Mutations in a minibinder modelled against a Methanosarcinaceae mobile element protein

The starting design was a 91-residue minibinder that sat with its first and fourth helices against a mostly helical patch of a mobile element protein from Methanosarcinaceae. The target sequence may represent one domain of that protein. All structures and outcomes described here were computed, and none was measured in an experiment.

Target sequence: MDDSKEYQLYLEALDEENSAWKRRTAVKRLSEFKTEESLYYLNELIVDRYCIVPDWLKTIAREYYVCLCLEFL

Starting binder sequence: MSKKELKKILQQAQDIQQDADKVGLDDSLATKFYDKNGKKIIKLMKKVLGKKEVEAHLKAISGAGSIIELFFLFMDVVTDVVDTVEARLAQ

Co-folded model of the target and the binder:
Amino acid sequence: MDDSKEYQLYLEALDEENSAWKRRTAVKRLSEFKTEESLYYLNELIVDRYCIVPDWLKTIAREYYVCLCLEFL
Amino acid sequence: MSKKELKKILQQAQDIQQDADKVGLDDSLATKFYDKNGKKIIKLMKKVLGKKEVEAHLKAISGAGSIIELFFLFMDVVTDVVDTVEARLAQ
Repeated sequence: MDDSKEYQLYLEALDEENSAWKRRTAVKRLSEFKTEESLYYLNELIVDRYCIVPDWLKTIAREYYVCLCLEFL
Repeated sequence: MSKKELKKILQQAQDIQQDADKVGLDDSLATKFYDKNGKKIIKLMKKVLGKKEVEAHLKAISGAGSIIELFFLFMDVVTDVVDTVEARLAQ
């Protein structure tokens, strides 16, 4: 059970009741934590185990994930 | 800047957020949003944010490859304005 700020941002990104700009902002803010947990949740958005993440948001998550992975190098 | 002016700026930024909620991913709606709000967003940014933050936002905006990306980048500005004003009001 996760009650971290990264987890809360991940839930905000998943929430289809949030407007598009809010969902995108949640993904951006998630990536800005720059922690292993932020990588984990960006990966969860990309993998999309339950097929609930729209393609436009996966594209955004992939872009931030790649940037964050490069920063860890 | 006075608390009264900060609260006015906060209300203006929050009104812009409400307009942005309607845009979705529609290019036509994003264009109308920009036409209505674009100059106001830039003015609020310059009133509230420091020089480094303003320069970073303007650089990001100049690199936008689509109207939707531009819309998201403008909302990054609005978000920073709201965050900054709320932080100042909490002091």

Binder residues Gln17 and Ala20 in helix 1, and Phe71, Phe72 and Met75 in helix 4, gathered around target Trp21. Binder Asp21 hydrogen-bonded to target Ser19 and Trp21 and formed a salt bridge with Lys22, while the binder's loop residue Leu25 rested on target Ala20 and Trp56. Phe72 also met target Arg24, through packing and a backbone hydrogen bond. Further along helix 4, Asp76 paired with target Arg24 and lay against Lys28, and Asp83 paired with target Arg29. Each candidate carried mutations in the binder and was compared with the working design, the best one up to that point.

The first candidate, A20G+F74M, left computed binding essentially unchanged. Binder Ala20 had packed against target Trp21, whereas glycine, lacking the methyl group, only grazed it. Position 74 in helix 4 made no lasting target contact as either residue. The methyl contact therefore appeared dispensable, unless the two mutations offset each other. The starting design remained the working design.

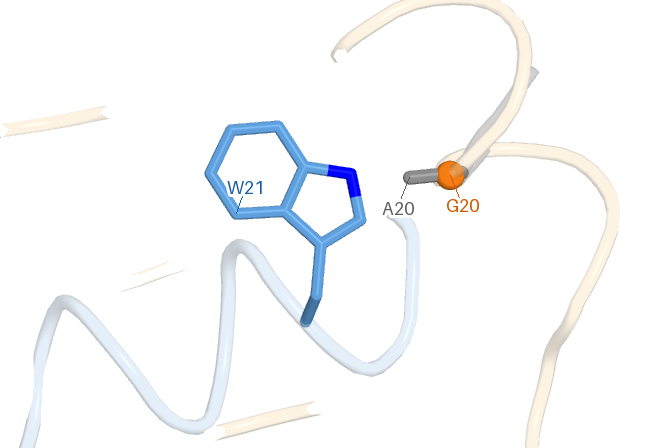
A20G beside target Trp21, with the old side chain in gray, the new one in orange and target residues in blue. The close-ups each come from a single predicted structure, whose polar contacts are dashed; some don't hold up in repeat predictions, and the text doesn't count them.

Q17F+T79Q was predicted to weaken binding. Phenylalanine at binder position 17 lay against target Trp21, as glutamine had. In helix 4, Thr79 had brushed target Trp21, Thr25 and Arg29, and the longer glutamine packed against Arg29 alone. Losing the light contacts near the tryptophan may have mattered, but the two effects could not be separated. Neither mutation was kept.

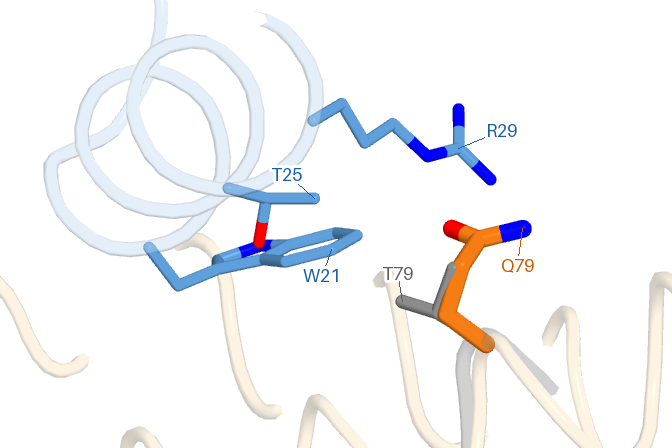
T79Q with target Trp21, Thr25 and Arg29.

K3R+F74M+T79V gave a predicted gain. Binder positions 3 and 74 had no consistent target contact before or after, but Val79 packed against target Trp21 and Thr25, which threonine had only skimmed. Valine has nearly the shape of threonine, with a methyl in place of the hydroxyl, so it plausibly suited the nonpolar surface of the tryptophan better. This was the likeliest source of the gain, though it was not tested alone. All three mutations entered the working design.

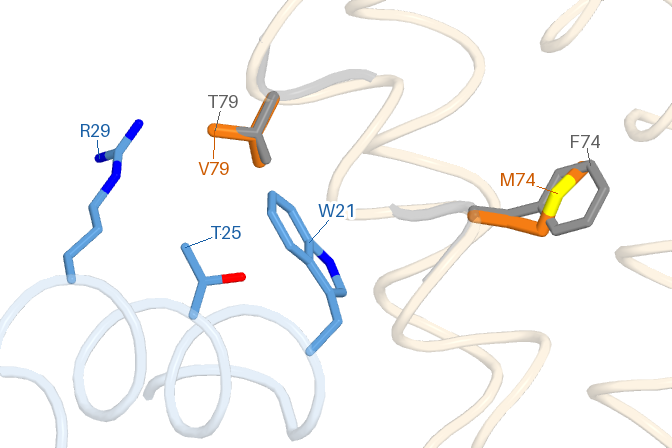
T79V and F74M with target Trp21, Thr25 and Arg29.

With G24A+V79Y, computed binding went down. Binder Tyr79 retained contact with target Thr25 and reached Arg29, forming a hydrogen bond, but it no longer packed on Trp21. The salt bridge between binder Asp83 and target Arg29 also disappeared, so the new hydrogen bond may have come at the expense of a charge pair. In the binder's loop, alanine lost the faint contact of Gly24 with target Ala20. The candidate was dropped.

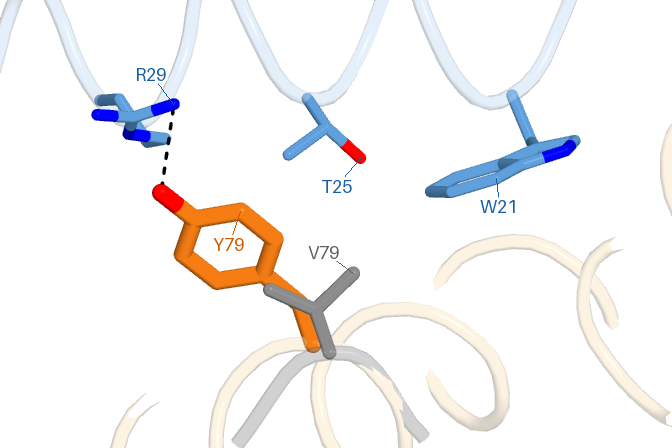
V79Y with target Trp21, Thr25 and Arg29.

Q17L+A20V produced a large predicted loss. Both original helix 1 residues had packed against target Trp21, and the candidate had no reliable bound arrangement from which to read new contacts. Valine is bulkier than alanine and less favorable in a helix, so it may have crowded the tryptophan, although the leucine could also have contributed. The working design was unchanged.

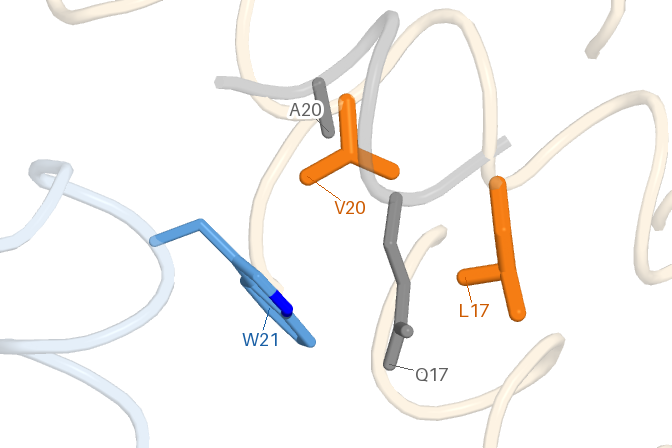
A20V and Q17L with target Trp21.

A20W+F71M was predicted to weaken binding sharply. Binder Ala20 and Phe71 had contacted target Trp21 from different helices, and after their replacement the binder could not be placed with confidence. A large ring in place of a methyl group may have overfilled the space, while a flexible methionine would have removed an aromatic partner of the tryptophan. Both were discarded.

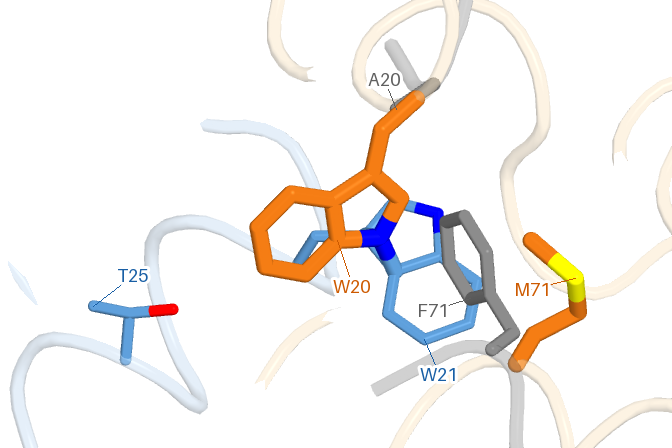
A20W and F71M with target Trp21 and Thr25.

For L25V+M45Q, computed binding went up. In the binder's loop, Leu25 had touched target Ala20 and Trp56, and the shorter valine kept only the Trp56 contact. Position 45 in helix 2 had no stable target contact in either form. The contacts did not explain the gain, though a smaller loop residue might have let the surfaces settle together more easily. Both mutations were carried forward.

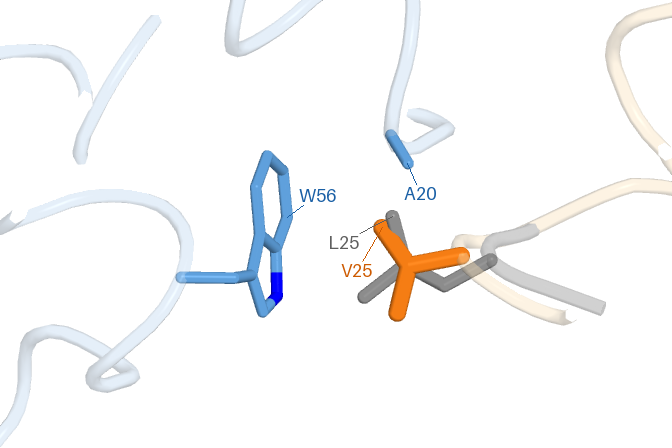
L25V with target Ala20 and Trp56.

D21Y+V25Y+F71M lowered computed binding greatly. The candidate replaced the binder's hydrogen-bonding partner for target Ser19 and Trp21, its loop contact with Trp56 and one of its rings against Trp21. No dependable model of the complex emerged. Two tyrosines in place of small residues could have obstructed the interface, but no single mutation could be held responsible, and none was retained.

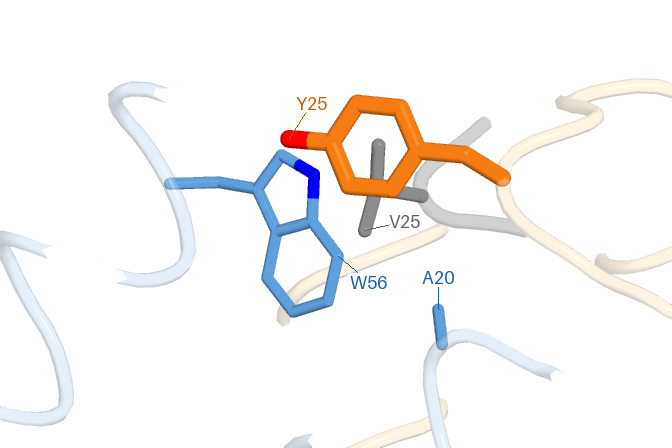
V25Y with target Ala20 and Trp56.

V25L+V79T, which restored two starting residues, resulted in a predicted loss. Binder Leu25 regained target Ala20 alongside Trp56, while Thr79 reverted to glancing contacts with Trp21, Thr25 and Arg29. Binder Asp21 also recovered its salt bridge with target Lys22, which the working design lacked, but this did not compensate. Because Arg3, Gln45 and Met74 stayed in place in the binder, the comparison indicated that at least one of the valines was useful. Both valines remained in the working design.

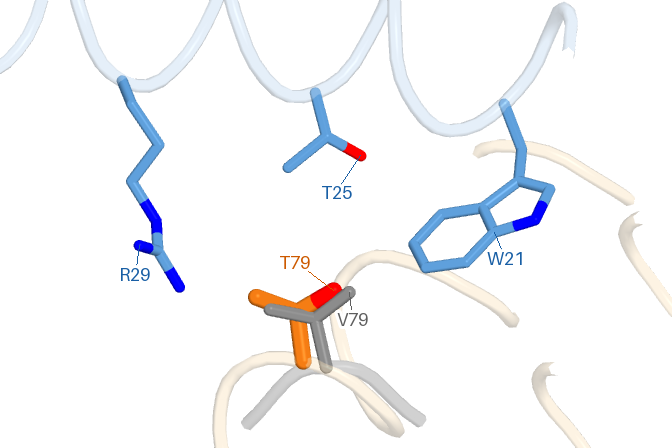
V79T with target Trp21, Thr25 and Arg29.

A20F+D76L was predicted to weaken binding severely. Binder Ala20 had sat against target Trp21, and Asp76 had paired with Arg24 beside Lys28. The new contacts were unknown because the placement was uncertain. Leucine cannot balance those positive charges, and phenylalanine again added bulk next to the tryptophan, so either could have disrupted the fit. The candidate was set aside.

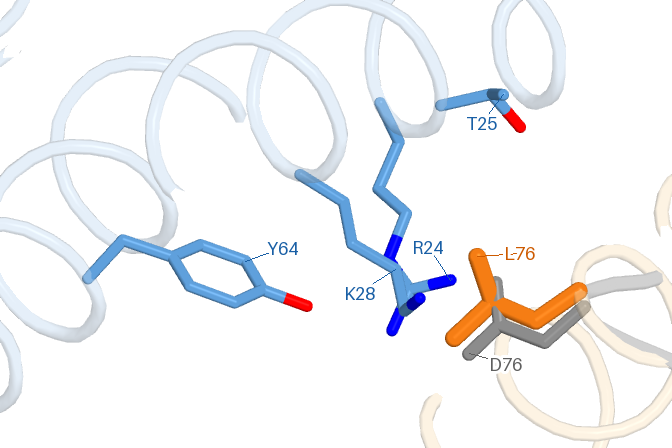
D76L, laid onto the earlier design's pose, with target Arg24, Thr25, Lys28 and Tyr64.

Computed binding fell steeply with A20V+L73K+D83Y. Binder Leu73 had lightly touched target Arg24, so a lysine there could have brought like charges together. Tyrosine at position 83 removed the acid that paired with target Arg29, and valine enlarged the residue facing Trp21. These explanations remained tentative, since no trustworthy complex was obtained. The mutations were not adopted.

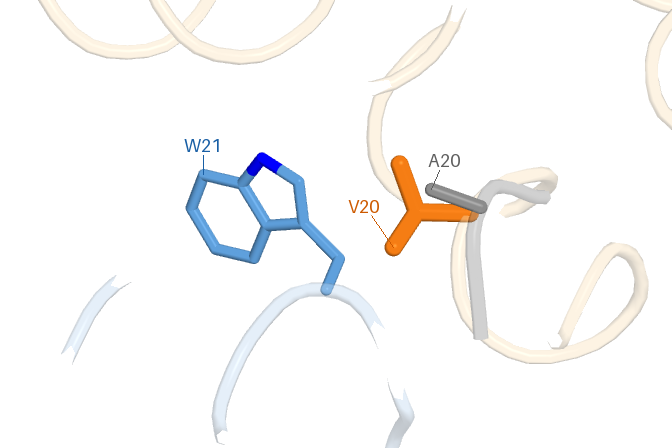
A20V with target Trp21.

F72A+D76A+D83E led to a large predicted loss. In the working design, binder Phe72 by then spanned target Trp21, Arg24, Trp56 and Ile60, a surface that alanine is too small to cover. D76A removed the charge facing target Arg24, while D83E preserved the charge facing Arg29 on a longer side chain. The binder had no well-defined position on the target. The two truncations seemed the likelier causes, leaving the effect of glutamate unresolved, and the working design stood.

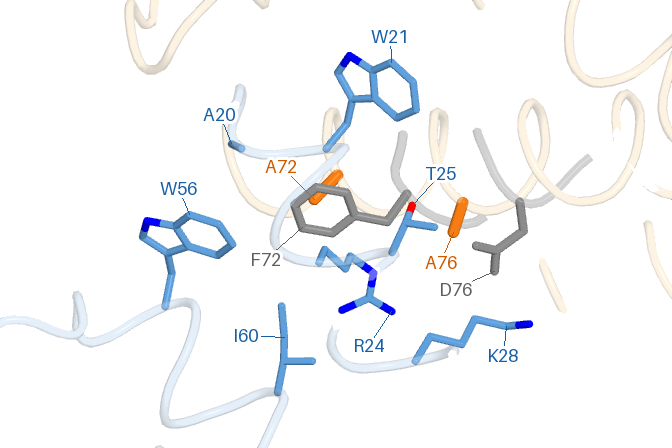
F72A and D76A with target Ala20, Trp21, Arg24, Thr25, Lys28, Trp56 and Ile60.

Q17Y+D21S+G24S also brought computed binding far down. Binder Gln17 had packed on target Trp21, Asp21 had hydrogen-bonded to Ser19 and Trp21, and Gly24 had just reached Ala20. The model gave no credible placement for the candidate. Serine, shorter than aspartate and uncharged, may have been unable to sustain those hydrogen bonds, and replacing glycine may have restricted the loop. None of the three was kept.

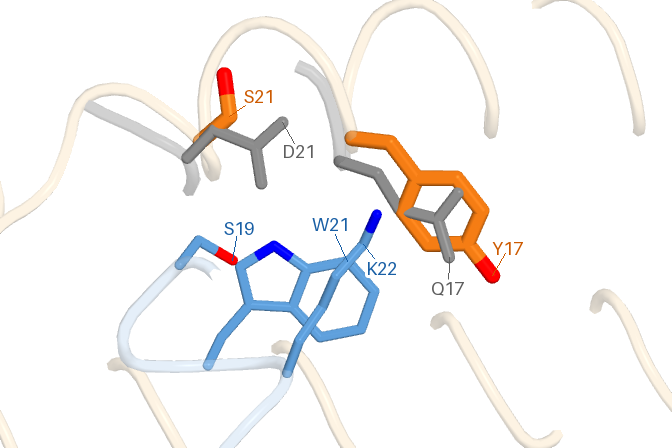
D21S and Q17Y with target Ser19, Trp21 and Lys22.

G50S+L70K was predicted to strengthen binding. Neither binder position 50, in a loop, nor position 70, in helix 4, made persistent contact with the target before or after mutation. Direct contacts thus offered no explanation, and an effect on the binder's own shape or surface was possible. In the resulting model, binder Phe72 also reached target Ala20, while Val79 packed only on Trp21. This candidate became the working design.

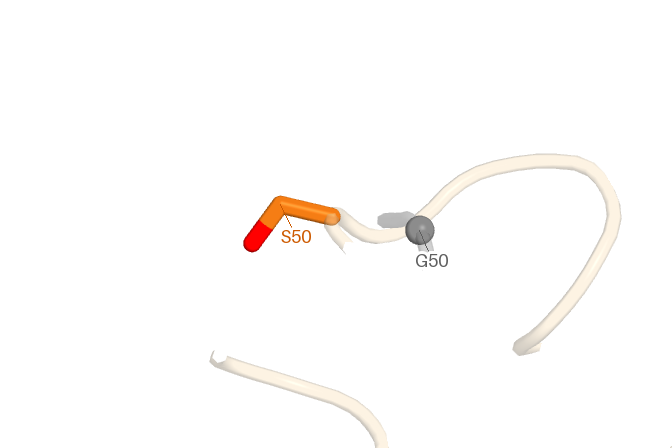
G50S, with no target residue close enough to be drawn.

F72M+V79I gave a predicted loss. Binder Met72 preserved contacts with target Ala20, Trp21 and Arg24, including the backbone hydrogen bond, but lost Trp56 and Ile60. Ile79 added target Thr25 to the Trp21 contact made by valine. The pattern suggested that methionine covered the hydrophobic patch less fully than a flat ring, although isoleucine was not cleared of a role. Neither was carried forward.

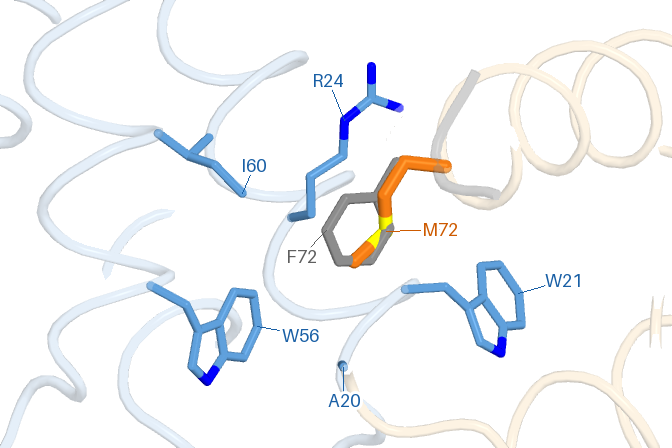
F72M with target Ala20, Trp21, Arg24, Trp56 and Ile60.

With F72R+M75W, the predicted loss was large. Both original binder residues had packed on target Trp21, and no convincing bound structure was found for their replacements. Arginine would have put a positive charge into a largely hydrophobic site beside target Arg24, and tryptophan may have been too bulky for the space that methionine occupied. The working design was retained.

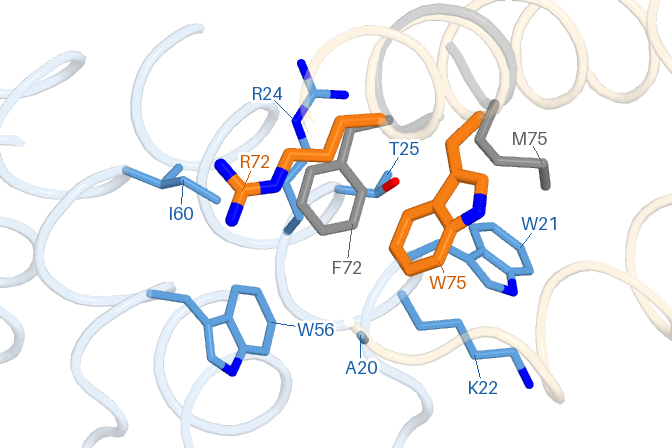
F72R and M75W, laid onto the earlier design's pose, with target Ala20, Trp21, Lys22, Arg24, Thr25, Trp56 and Ile60.

Q17Y+F72W was predicted to weaken binding. Binder Tyr17 still packed against target Trp21, and Trp72 kept all the partners of phenylalanine as well as the backbone hydrogen bond to target Arg24. The loss was not evident from the contacts. One or both of the larger side chains may have fitted less comfortably, and they were not kept.

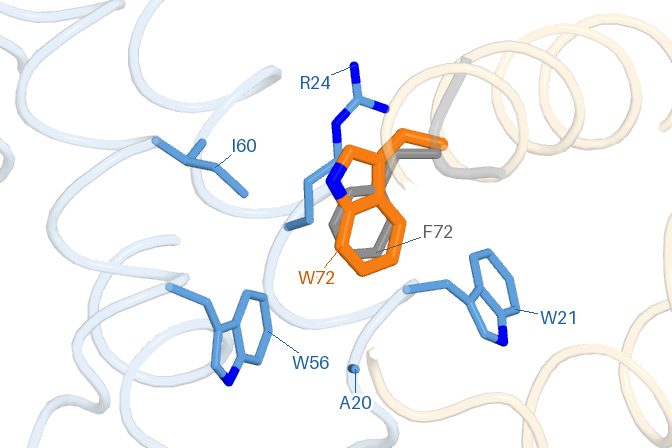
F72W with target Ala20, Trp21, Arg24, Trp56 and Ile60.

The best design overall carried K3R+L25V+M45Q+G50S+L70K+F74M+T79V. Its interface was modelled with confidence, and its predicted binding was far stronger than that of the starting design. Of the seven new residues, only Val25 and Val79 contacted the target consistently.

Final binder sequence: MSRKELKKILQQAQDIQQDADKVGVDDSLATKFYDKNGKKIIKLQKKVLSKKEVEAHLKAISGAGSIIEKFFLMMDVVVDVVDTVEARLAQ

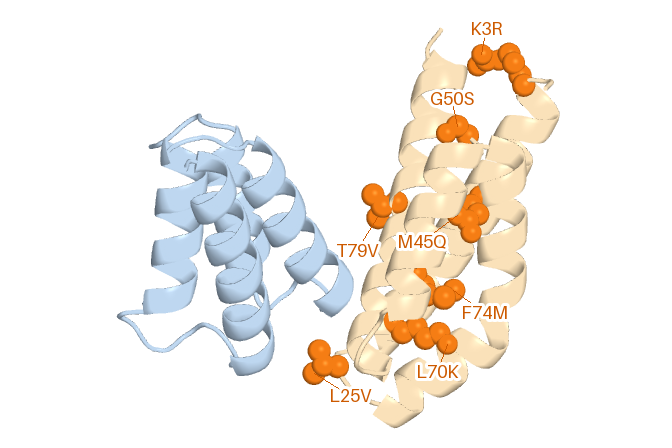
The whole final complex, with the target in pale blue, the binder in pale orange and the side chains that differ from the start as orange spheres.

The predictions favored a binder that enclosed target Trp21 with Gln17, Ala20, Phe71, Phe72, Met75 and Val79. Phenylalanine appeared best suited to binder position 72, where it also reached target Ala20, Arg24, Trp56 and Ile60. Position 20 seemed to need a small residue, alanine or possibly glycine, and compact, nonpolar valine was favored at position 79 and at position 25, against target Trp56. Around this core, the preferred designs kept binder Asp21 for hydrogen bonds to target Ser19 and Trp21, and Asp76 and Asp83 for salt bridges to target Arg24 and Arg29.

Since mutations always came in combination, these preferences were inferences from patterns. On that basis, the predictions argued against enlarging binder position 20, putting aromatic residues at 17, replacing Phe71 or Phe72, and using long polar or bulky residues at 79. They also disfavored removing the interface acids or placing positive charge near target Arg24.